# Antibody variants against an aphid SAM domain-containing protein

The target is a SAM domain-containing protein from Aphididae.

Target sequence: MLSLVIMKDSDVVDMLTAWGLSNYIDVFKEQDIDVFSLSLLTEDMIKEIIPMVGHRAKFKGNLKEWKKSINCNK

Starting antibody Fv, numbered sequentially along each chain: VH: QVQLVQSGAEVKKPGSSVKVSCKASGYTIRPSLMHWVRQAPGQGLEWIGYIYLLFSATEYNQKFKDKATITADESTNTAYMELSSLRSEDTAVYYCARLNYEEDYWGQGTLVTVSS VL: DIQMTQSPSTLSASVGDRVTITCSASSSISFLHWYQQKPGKAPKLLIYTTNKLQSGVPARFSGSGSGTEFTLTISSLQPDDFATYYCHQDYNAPLTFGQGTKVEVK

Backbone model:
Amino acid sequence: MLSLVIMKDSDVVDMLTAWGLSNYIDVFKEQDIDVFSLSLLTEDMIKEIIPMVGHRAKFKGNLKEWKKSINCNK
Amino acid sequence: QVQLVQSGAEVKKPGSSVKVSCKASGYTIRPSLMHWVRQAPGQGLEWIGYIYLLFSATEYNQKFKDKATITADESTNTAYMELSSLRSEDTAVYYCARLNYEEDYWGQGTLVTVSS
Amino acid sequence: DIQMTQSPSTLSASVGDRVTITCSASSSISFLHWYQQKPGKAPKLLIYTTNKLQSGVPARFSGSGSGTEFTLTISSLQPDDFATYYCHQDYNAPLTFGQGTKVEVK
């Protein structure tokens, strides 16, 4: 079925674009955030990467929905 | 070795509809955006919208919201765009594309000609 | 909506010339992309995020700019470079392209 194994690191770029956060693509690449590490980000890590509260709220909401989508394919 | 292969050219009458296909190989479309872009004869590029299967989401340029419907079939790794109520000004080459910087891929284009 | 305006619309040049194409955004954007298109072919990405060359793109191509003003430069025009060039922004939806700059033989 569908799982993290079929996602590529470039898919993180498309996720950020769809979430209206394309201005963070460079920092995500610089910090080596791939699909796997994306799923493991802690609150403190997210705050460090996305310090602006509004952007962080948008990211966290979409990240939660993404995590639901991969868990539904168990 | 990535390819986006689109369906062939279409000649349509005004008022009809057309569905263009875009089959991807060499990568999986579900976790990626698939964009559609058009180019009328002698004109520039216009973004139509995208589909994002992973989030069951579509985004449309407002200009095309009532004209285009973007869908996809994960099982065949194929995206589709349907154009409705065709008029002569819908005559254009329609491209599917992944617009992803290092992984920027375009289909070969599908000419849709609308004439009486 | 962010409109992209290119200058010039048409540019006549000779092999070996330095060519500069400008793109103005109607509001500030963080970065911009450049495409090349030849007749009957799909667009080809040359430069992404303002100044990064796509794989396989010759080093004579370069990009610069910030805010609302961006440039594409071809340091020494080659026969393969006669084409139409488009700037592109994906900062905000709707995604938009410039109207194009045709580089043709003088």

All structures and binding changes here come from a computational model evaluating predicted interfaces, not from measurement.

## Heavy-chain CDR loops

The first variant is heavy-chain Y27F/R30G, in CDR-H1. Tyr27 only grazes target Lys8, while Arg30 rests against target Leu2. The pair is predicted to impair binding and is dropped. The model cannot place the variant reliably, so the cause is uncertain, though glycine removes a contacting side chain and may loosen the loop.

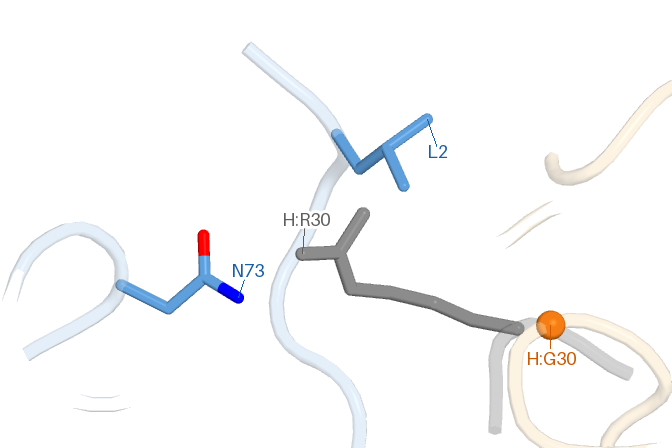
Heavy-chain R30G near target Leu2 and Asn73, with the old side chain gray, the new one orange and target residues blue. The close-ups each come from a single predicted structure, whose polar contacts are dashed; only those that persist from model to model count as bonds in the text.

In CDR-H3, heavy-chain N100L/E103Q changes two polar residues. Asn100 hydrogen-bonds to target Asp14 and the Ser10 backbone and touches Val13. Glu103 forms a salt bridge with target Lys8 and a hydrogen bond with Ser10. The result is a predicted loss, and the parent sequence stays. No dependable pose emerges. Leucine's side chain cannot hydrogen-bond and glutamine lacks charge, so either could be responsible.

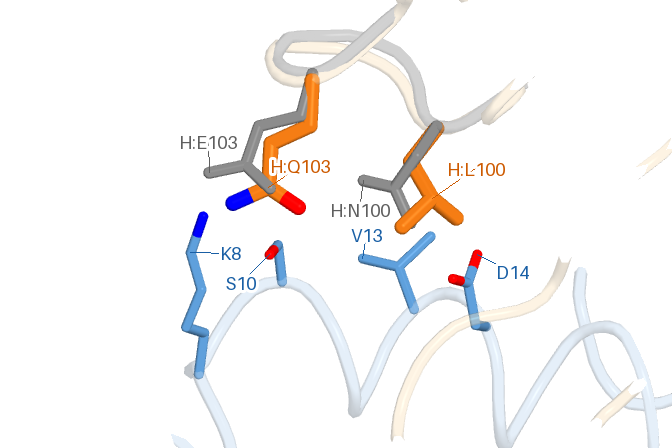
Heavy-chain N100L/E103Q overlaid on the parent pose, with target Lys8, Ser10, Val13 and Asp14.

Heavy-chain P31F/Y50L replaces the CDR-H1 proline lying against target Met7 and Asp11, and the CDR-H2 tyrosine covering target Ala18. The modelled interface deteriorates sharply, and both mutations are discarded. The binding geometry becomes uncertain. Losing proline's backbone constraint or tyrosine's broad ring could each disturb the fit.

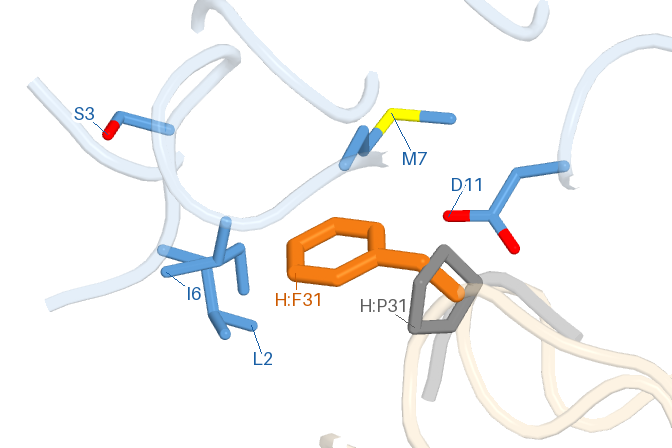
Heavy-chain P31F overlaid on the parent pose, near target Met7 and Asp11.

## The light-chain edge and CDR-H3

Light-chain D90L/Y91Q alters CDR-L3, where Asp90 brushes target Ser22 and Tyr91 leans on target Asn23. This is computed to be strongly unfavorable and is not kept. There is no trustworthy pose to inspect. Leucine may suit this polar patch poorly, but its effect cannot be separated from that of the glutamine.

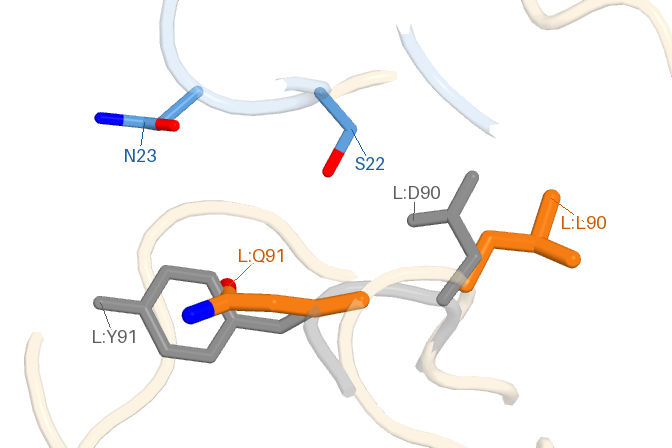
Light-chain D90L/Y91Q overlaid on the parent pose, beside target Ser22 and Asn23.

Heavy-chain E103V changes only the glutamate that engages target Lys8 and Ser10. A large predicted loss follows, leaving the parent sequence unchanged. Although the variant cannot be placed with confidence, this single mutation shows that the position matters. Valine offers neither a negative charge for the lysine nor a hydrogen-bond acceptor for the serine, which likely explains the loss.

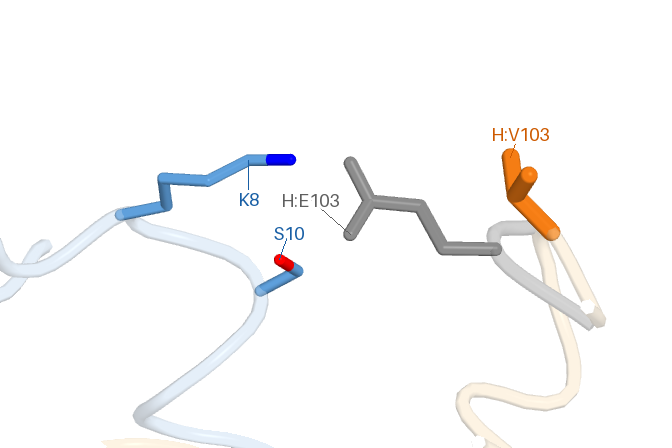
Heavy-chain E103V overlaid on the parent pose, with target Lys8 and Ser10.

Light-chain F31Y/D90N changes a residue in CDR-L1 and another in CDR-L3, both in only marginal contact with target Ser22. The variant is predicted to improve binding and becomes the parent sequence. Tyr31 hydrogen-bonds to the Ser22 backbone and meets target Ile25 and Asp26, while Asn90 makes a backbone hydrogen bond with Ser22. Light-chain Ser30 also gains a hydrogen bond to Asp26. The light chain seems better seated, though neither mutation can be credited alone.

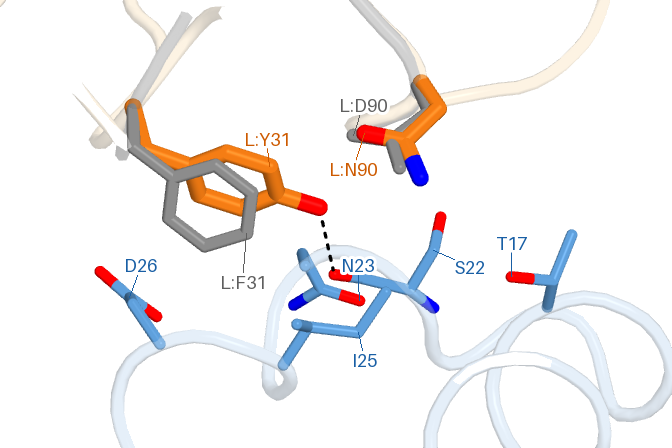
Light-chain F31Y/D90N near target Ser22, Ile25 and Asp26, with the old binder overlaid on the new pose.

Next comes light-chain S30N/L95F. Ser30 holds that hydrogen bond to target Asp26, and Leu95, in CDR-L3, has no consistent target contact. The modelled interface improves, and both mutations are carried forward. Asn30 hydrogen-bonds to the backbone of target Asn23 instead, and Phe95 reaches target Thr17. The larger ring may fill space that leucine leaves empty, but the gain belongs to the pair.

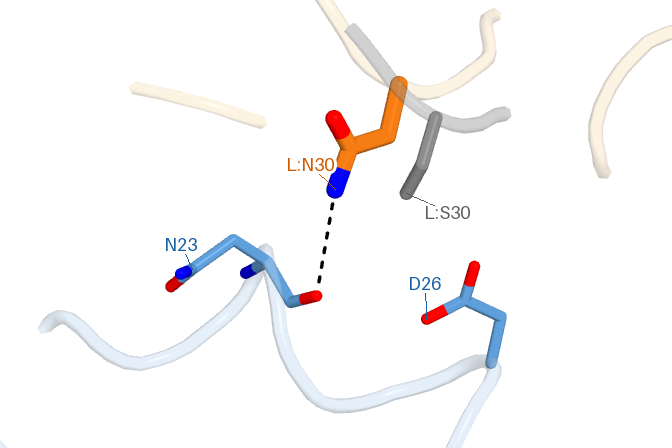
Light-chain S30N with target Asn23 and Asp26.

## CDR-H2 and the middle of CDR-H3

Heavy-chain F55Y adds a hydroxyl to the CDR-H2 ring that sits against target Trp19, Glu65 and Trp66. Predicted binding is essentially unchanged, so Phe55 stays. Tyr55 only skims the two tryptophans, and heavy-chain Tyr52 loses contact with target Met15. The hydroxyl apparently adds nothing useful at this largely aromatic patch.

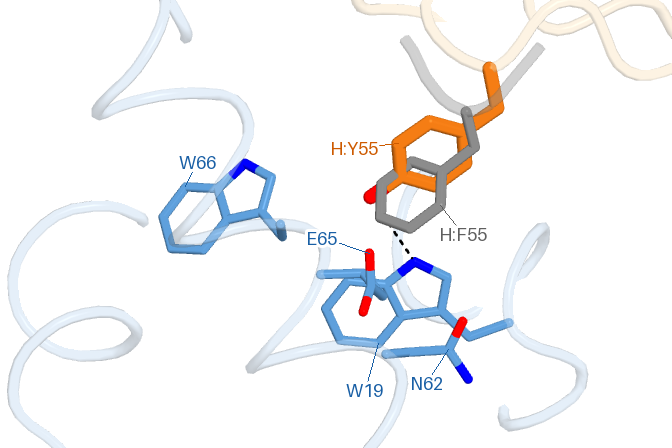
Heavy-chain F55Y among target Trp19, Glu65 and Trp66.

Heavy-chain Y101V shrinks a CDR-H3 side chain that contacts target Val13 and Ile25. The computed effect is neutral, and the mutation is not adopted. Val101 still touches Val13, while light-chain Tyr31 picks up contact with Ile25. That compensation may be why the large ring is dispensable.

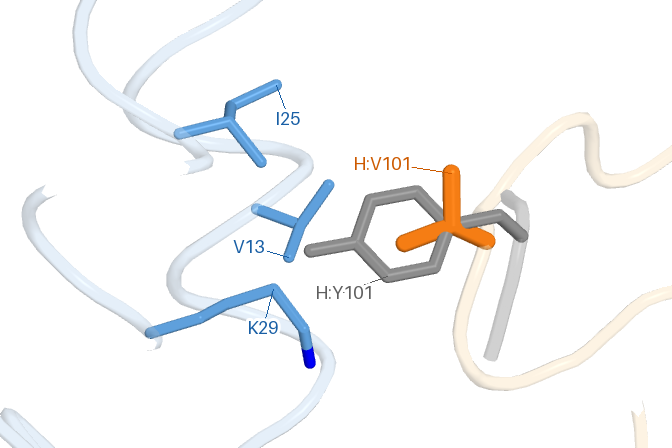
Heavy-chain Y101V with target Val13, Ile25 and Lys29.

In heavy-chain Y50Q/E102H, the residues replaced are the tyrosine over target Ala18 and the glutamate that touches target Ser10 and forms a salt bridge with Lys29. The pair is predicted to diminish binding greatly and is set aside. No reliable geometry is found. Both the aromatic cover and the negative charge are gone, and either loss could matter.

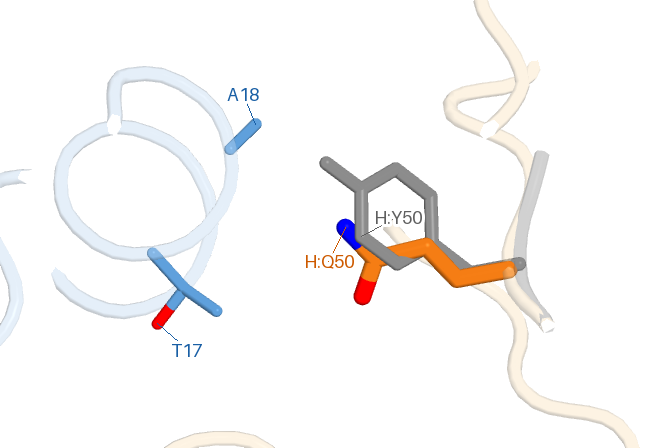
Heavy-chain Y50Q overlaid on the parent pose, near target Thr17 and Ala18.

Heavy-chain Y101E is combined with light-chain Y91S, replacing the tyrosines that contact target Val13 and Ile25, and target Asn23, respectively. The modelled interface holds about level, and the parent sequence is retained. Glu101 keeps the Val13 contact and forms a salt bridge with target Lys29, while Ser91 makes a backbone hydrogen bond with target Ser22. Light-chain Tyr31 and Thr49 gain contacts with target Asn23 and Asp26, respectively. These additions plausibly offset the missing rings.

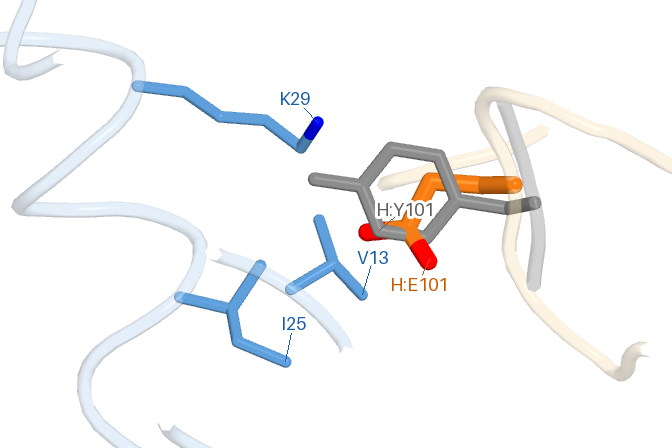
Heavy-chain Y101E with target Val13, Ile25 and Lys29.

Heavy-chain A57K lengthens a CDR-H2 residue that has no persistent contact with the target. The outcome is a predicted gain, and Lys57 joins the parent sequence. It hydrogen-bonds to the backbone of target Ala18, which heavy-chain Leu33 now also touches. Light-chain Asn30 and Tyr31 lose their hydrogen bonds to the target backbone and rest against target Asn23 instead. Lysine's long, flexible side chain probably helps by reaching a carbonyl that alanine cannot engage.

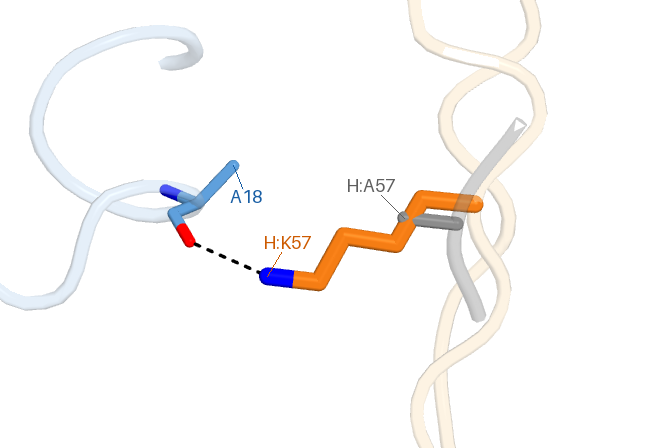
Heavy-chain A57K beside target Ala18.

## Around target Ser10 and Asp14, and the light-chain rim

Heavy-chain E103D with light-chain Y31F shortens the acid that engages target Lys8 and Ser10, and removes the hydroxyl from the ring against target Asn23 and Asp26. No appreciable change is predicted, and neither mutation is kept. Both new residues preserve these contacts. Light-chain Asn30 regains its hydrogen bond to Asn23, light-chain Tyr91 gains one with target Ser22, and heavy-chain Leu33 leaves target Ala18. The acid's charge seems more important than its length, and the ring's hydroxyl appears optional in this background.

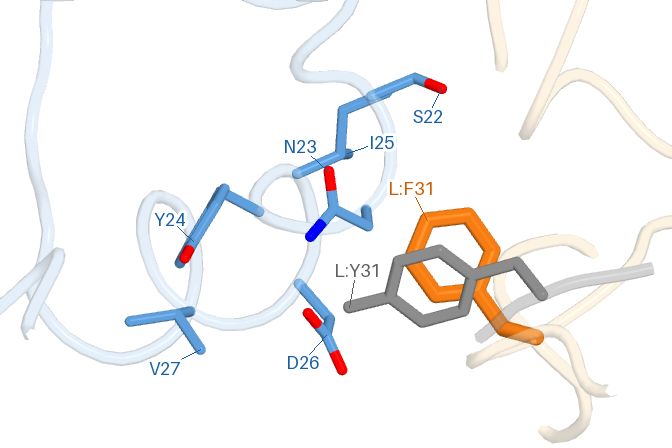
Light-chain Y31F near target Ser22, Asn23 and Asp26.

Heavy-chain L33Y/N100T changes two residues that meet at target Asp14. Leu33 makes a backbone hydrogen bond with it and also contacts target Thr17 and Ala18. Asn100 bonds to Asp14 and the target Ser10 backbone, and touches Val13. The variant is computed to be highly unfavorable and is dropped. Its pose is unresolved, but tyrosine may crowd the target helix, and threonine may be too short to replace asparagine's hydrogen bonds.

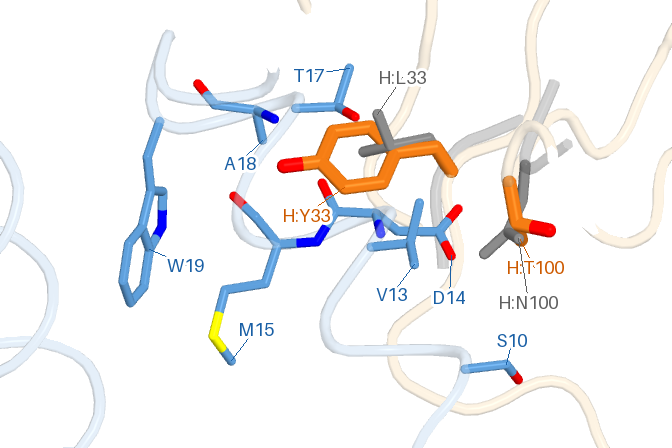
Heavy-chain L33Y/N100T overlaid on the parent pose, with target Ser10, Asp14, Thr17 and Ala18.

Heavy-chain P31L/E102D replaces the proline against target Met7 and Asp11 and shortens the acid paired with target Lys29. It is predicted to impair binding, so the parent sequence stands. The pose shifts, with Leu31 moving to target Asp9 and Asp102 making no lasting contact. Heavy-chain Arg98 loses its salt bridge to Asp11, and heavy-chain Leu33 and Tyr50 leave target Ala18. New CDR-H2 contacts with target Asp14, Met15 and Thr17 apparently do not compensate. Either a reshaped CDR-H1 or the shorter acid could drive the shift.

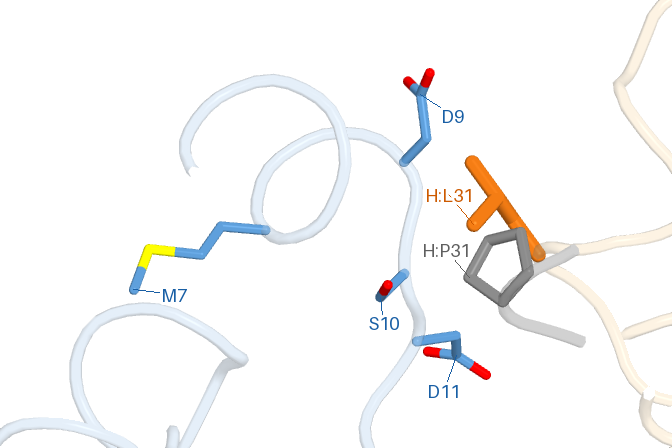
Heavy-chain P31L near target Met7, Asp9 and Asp11.

Light-chain Q54E puts a negative charge on a CDR-L2 residue with no regular target contact. Predicted binding stays much the same, and Gln54 is retained. Glu54 finds no partner either, probably because it lies too far from the target.

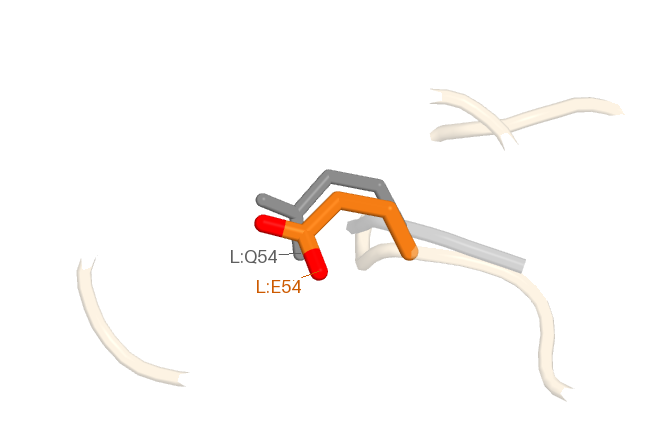
Light-chain Q54E, with no target residue close enough to be drawn.

## What the target wants from a binder

The best design carries heavy-chain A57K and light-chain S30N/F31Y/D90N/L95F. It is predicted to bind far better than the starting antibody, with moderate confidence in the modelled interface.

Final sequence: VH: QVQLVQSGAEVKKPGSSVKVSCKASGYTIRPSLMHWVRQAPGQGLEWIGYIYLLFSKTEYNQKFKDKATITADESTNTAYMELSSLRSEDTAVYYCARLNYEEDYWGQGTLVTVSS VL: DIQMTQSPSTLSASVGDRVTITCSASSSINYLHWYQQKPGKAPKLLIYTTNKLQSGVPARFSGSGSGTEFTLTISSLQPDDFATYYCHQNYNAPFTFGQGTKVEVK

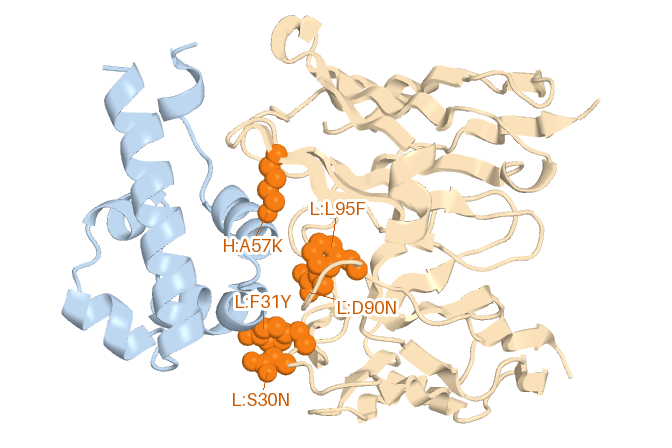
The whole final complex, with the target pale blue, the binder pale orange and side chains that differ from the start as orange spheres.

The predictions favor a charged, polar CDR-H3. The clearest requirement is an acid at heavy-chain position 103, facing target Lys8 and Ser10. Elsewhere in the heavy chain, Arg98 pairs with target Asp11 and Asp14, Asn100 hydrogen-bonds to Ser10 and Asp14, and Glu102 reaches Lys29. Position 101 is more permissive.

Along target Met7 to Trp19, the predictions favor keeping heavy-chain Pro31, Leu33 and Tyr50, with an aromatic residue at position 55 against the tryptophans. A long hydrogen-bond donor, Lys57, suits the backbone of target Ala18. On the light chain, the favored combination is Asn30, Asn90 and an aromatic residue at position 31 around target Ser22, Asn23 and Asp26, plus Phe95 against Thr17. Light-chain Lys52 also forms a salt bridge with Asp26.

The predictions argue against replacing the heavy-chain Glu103 acid with a hydrophobic residue such as valine. They also discourage replacing heavy-chain Pro31, Leu33, Tyr50, Asn100 or Glu102, and introducing heavy-chain Y27F/R30G or light-chain D90L/Y91Q, although these warnings all rest on paired mutations.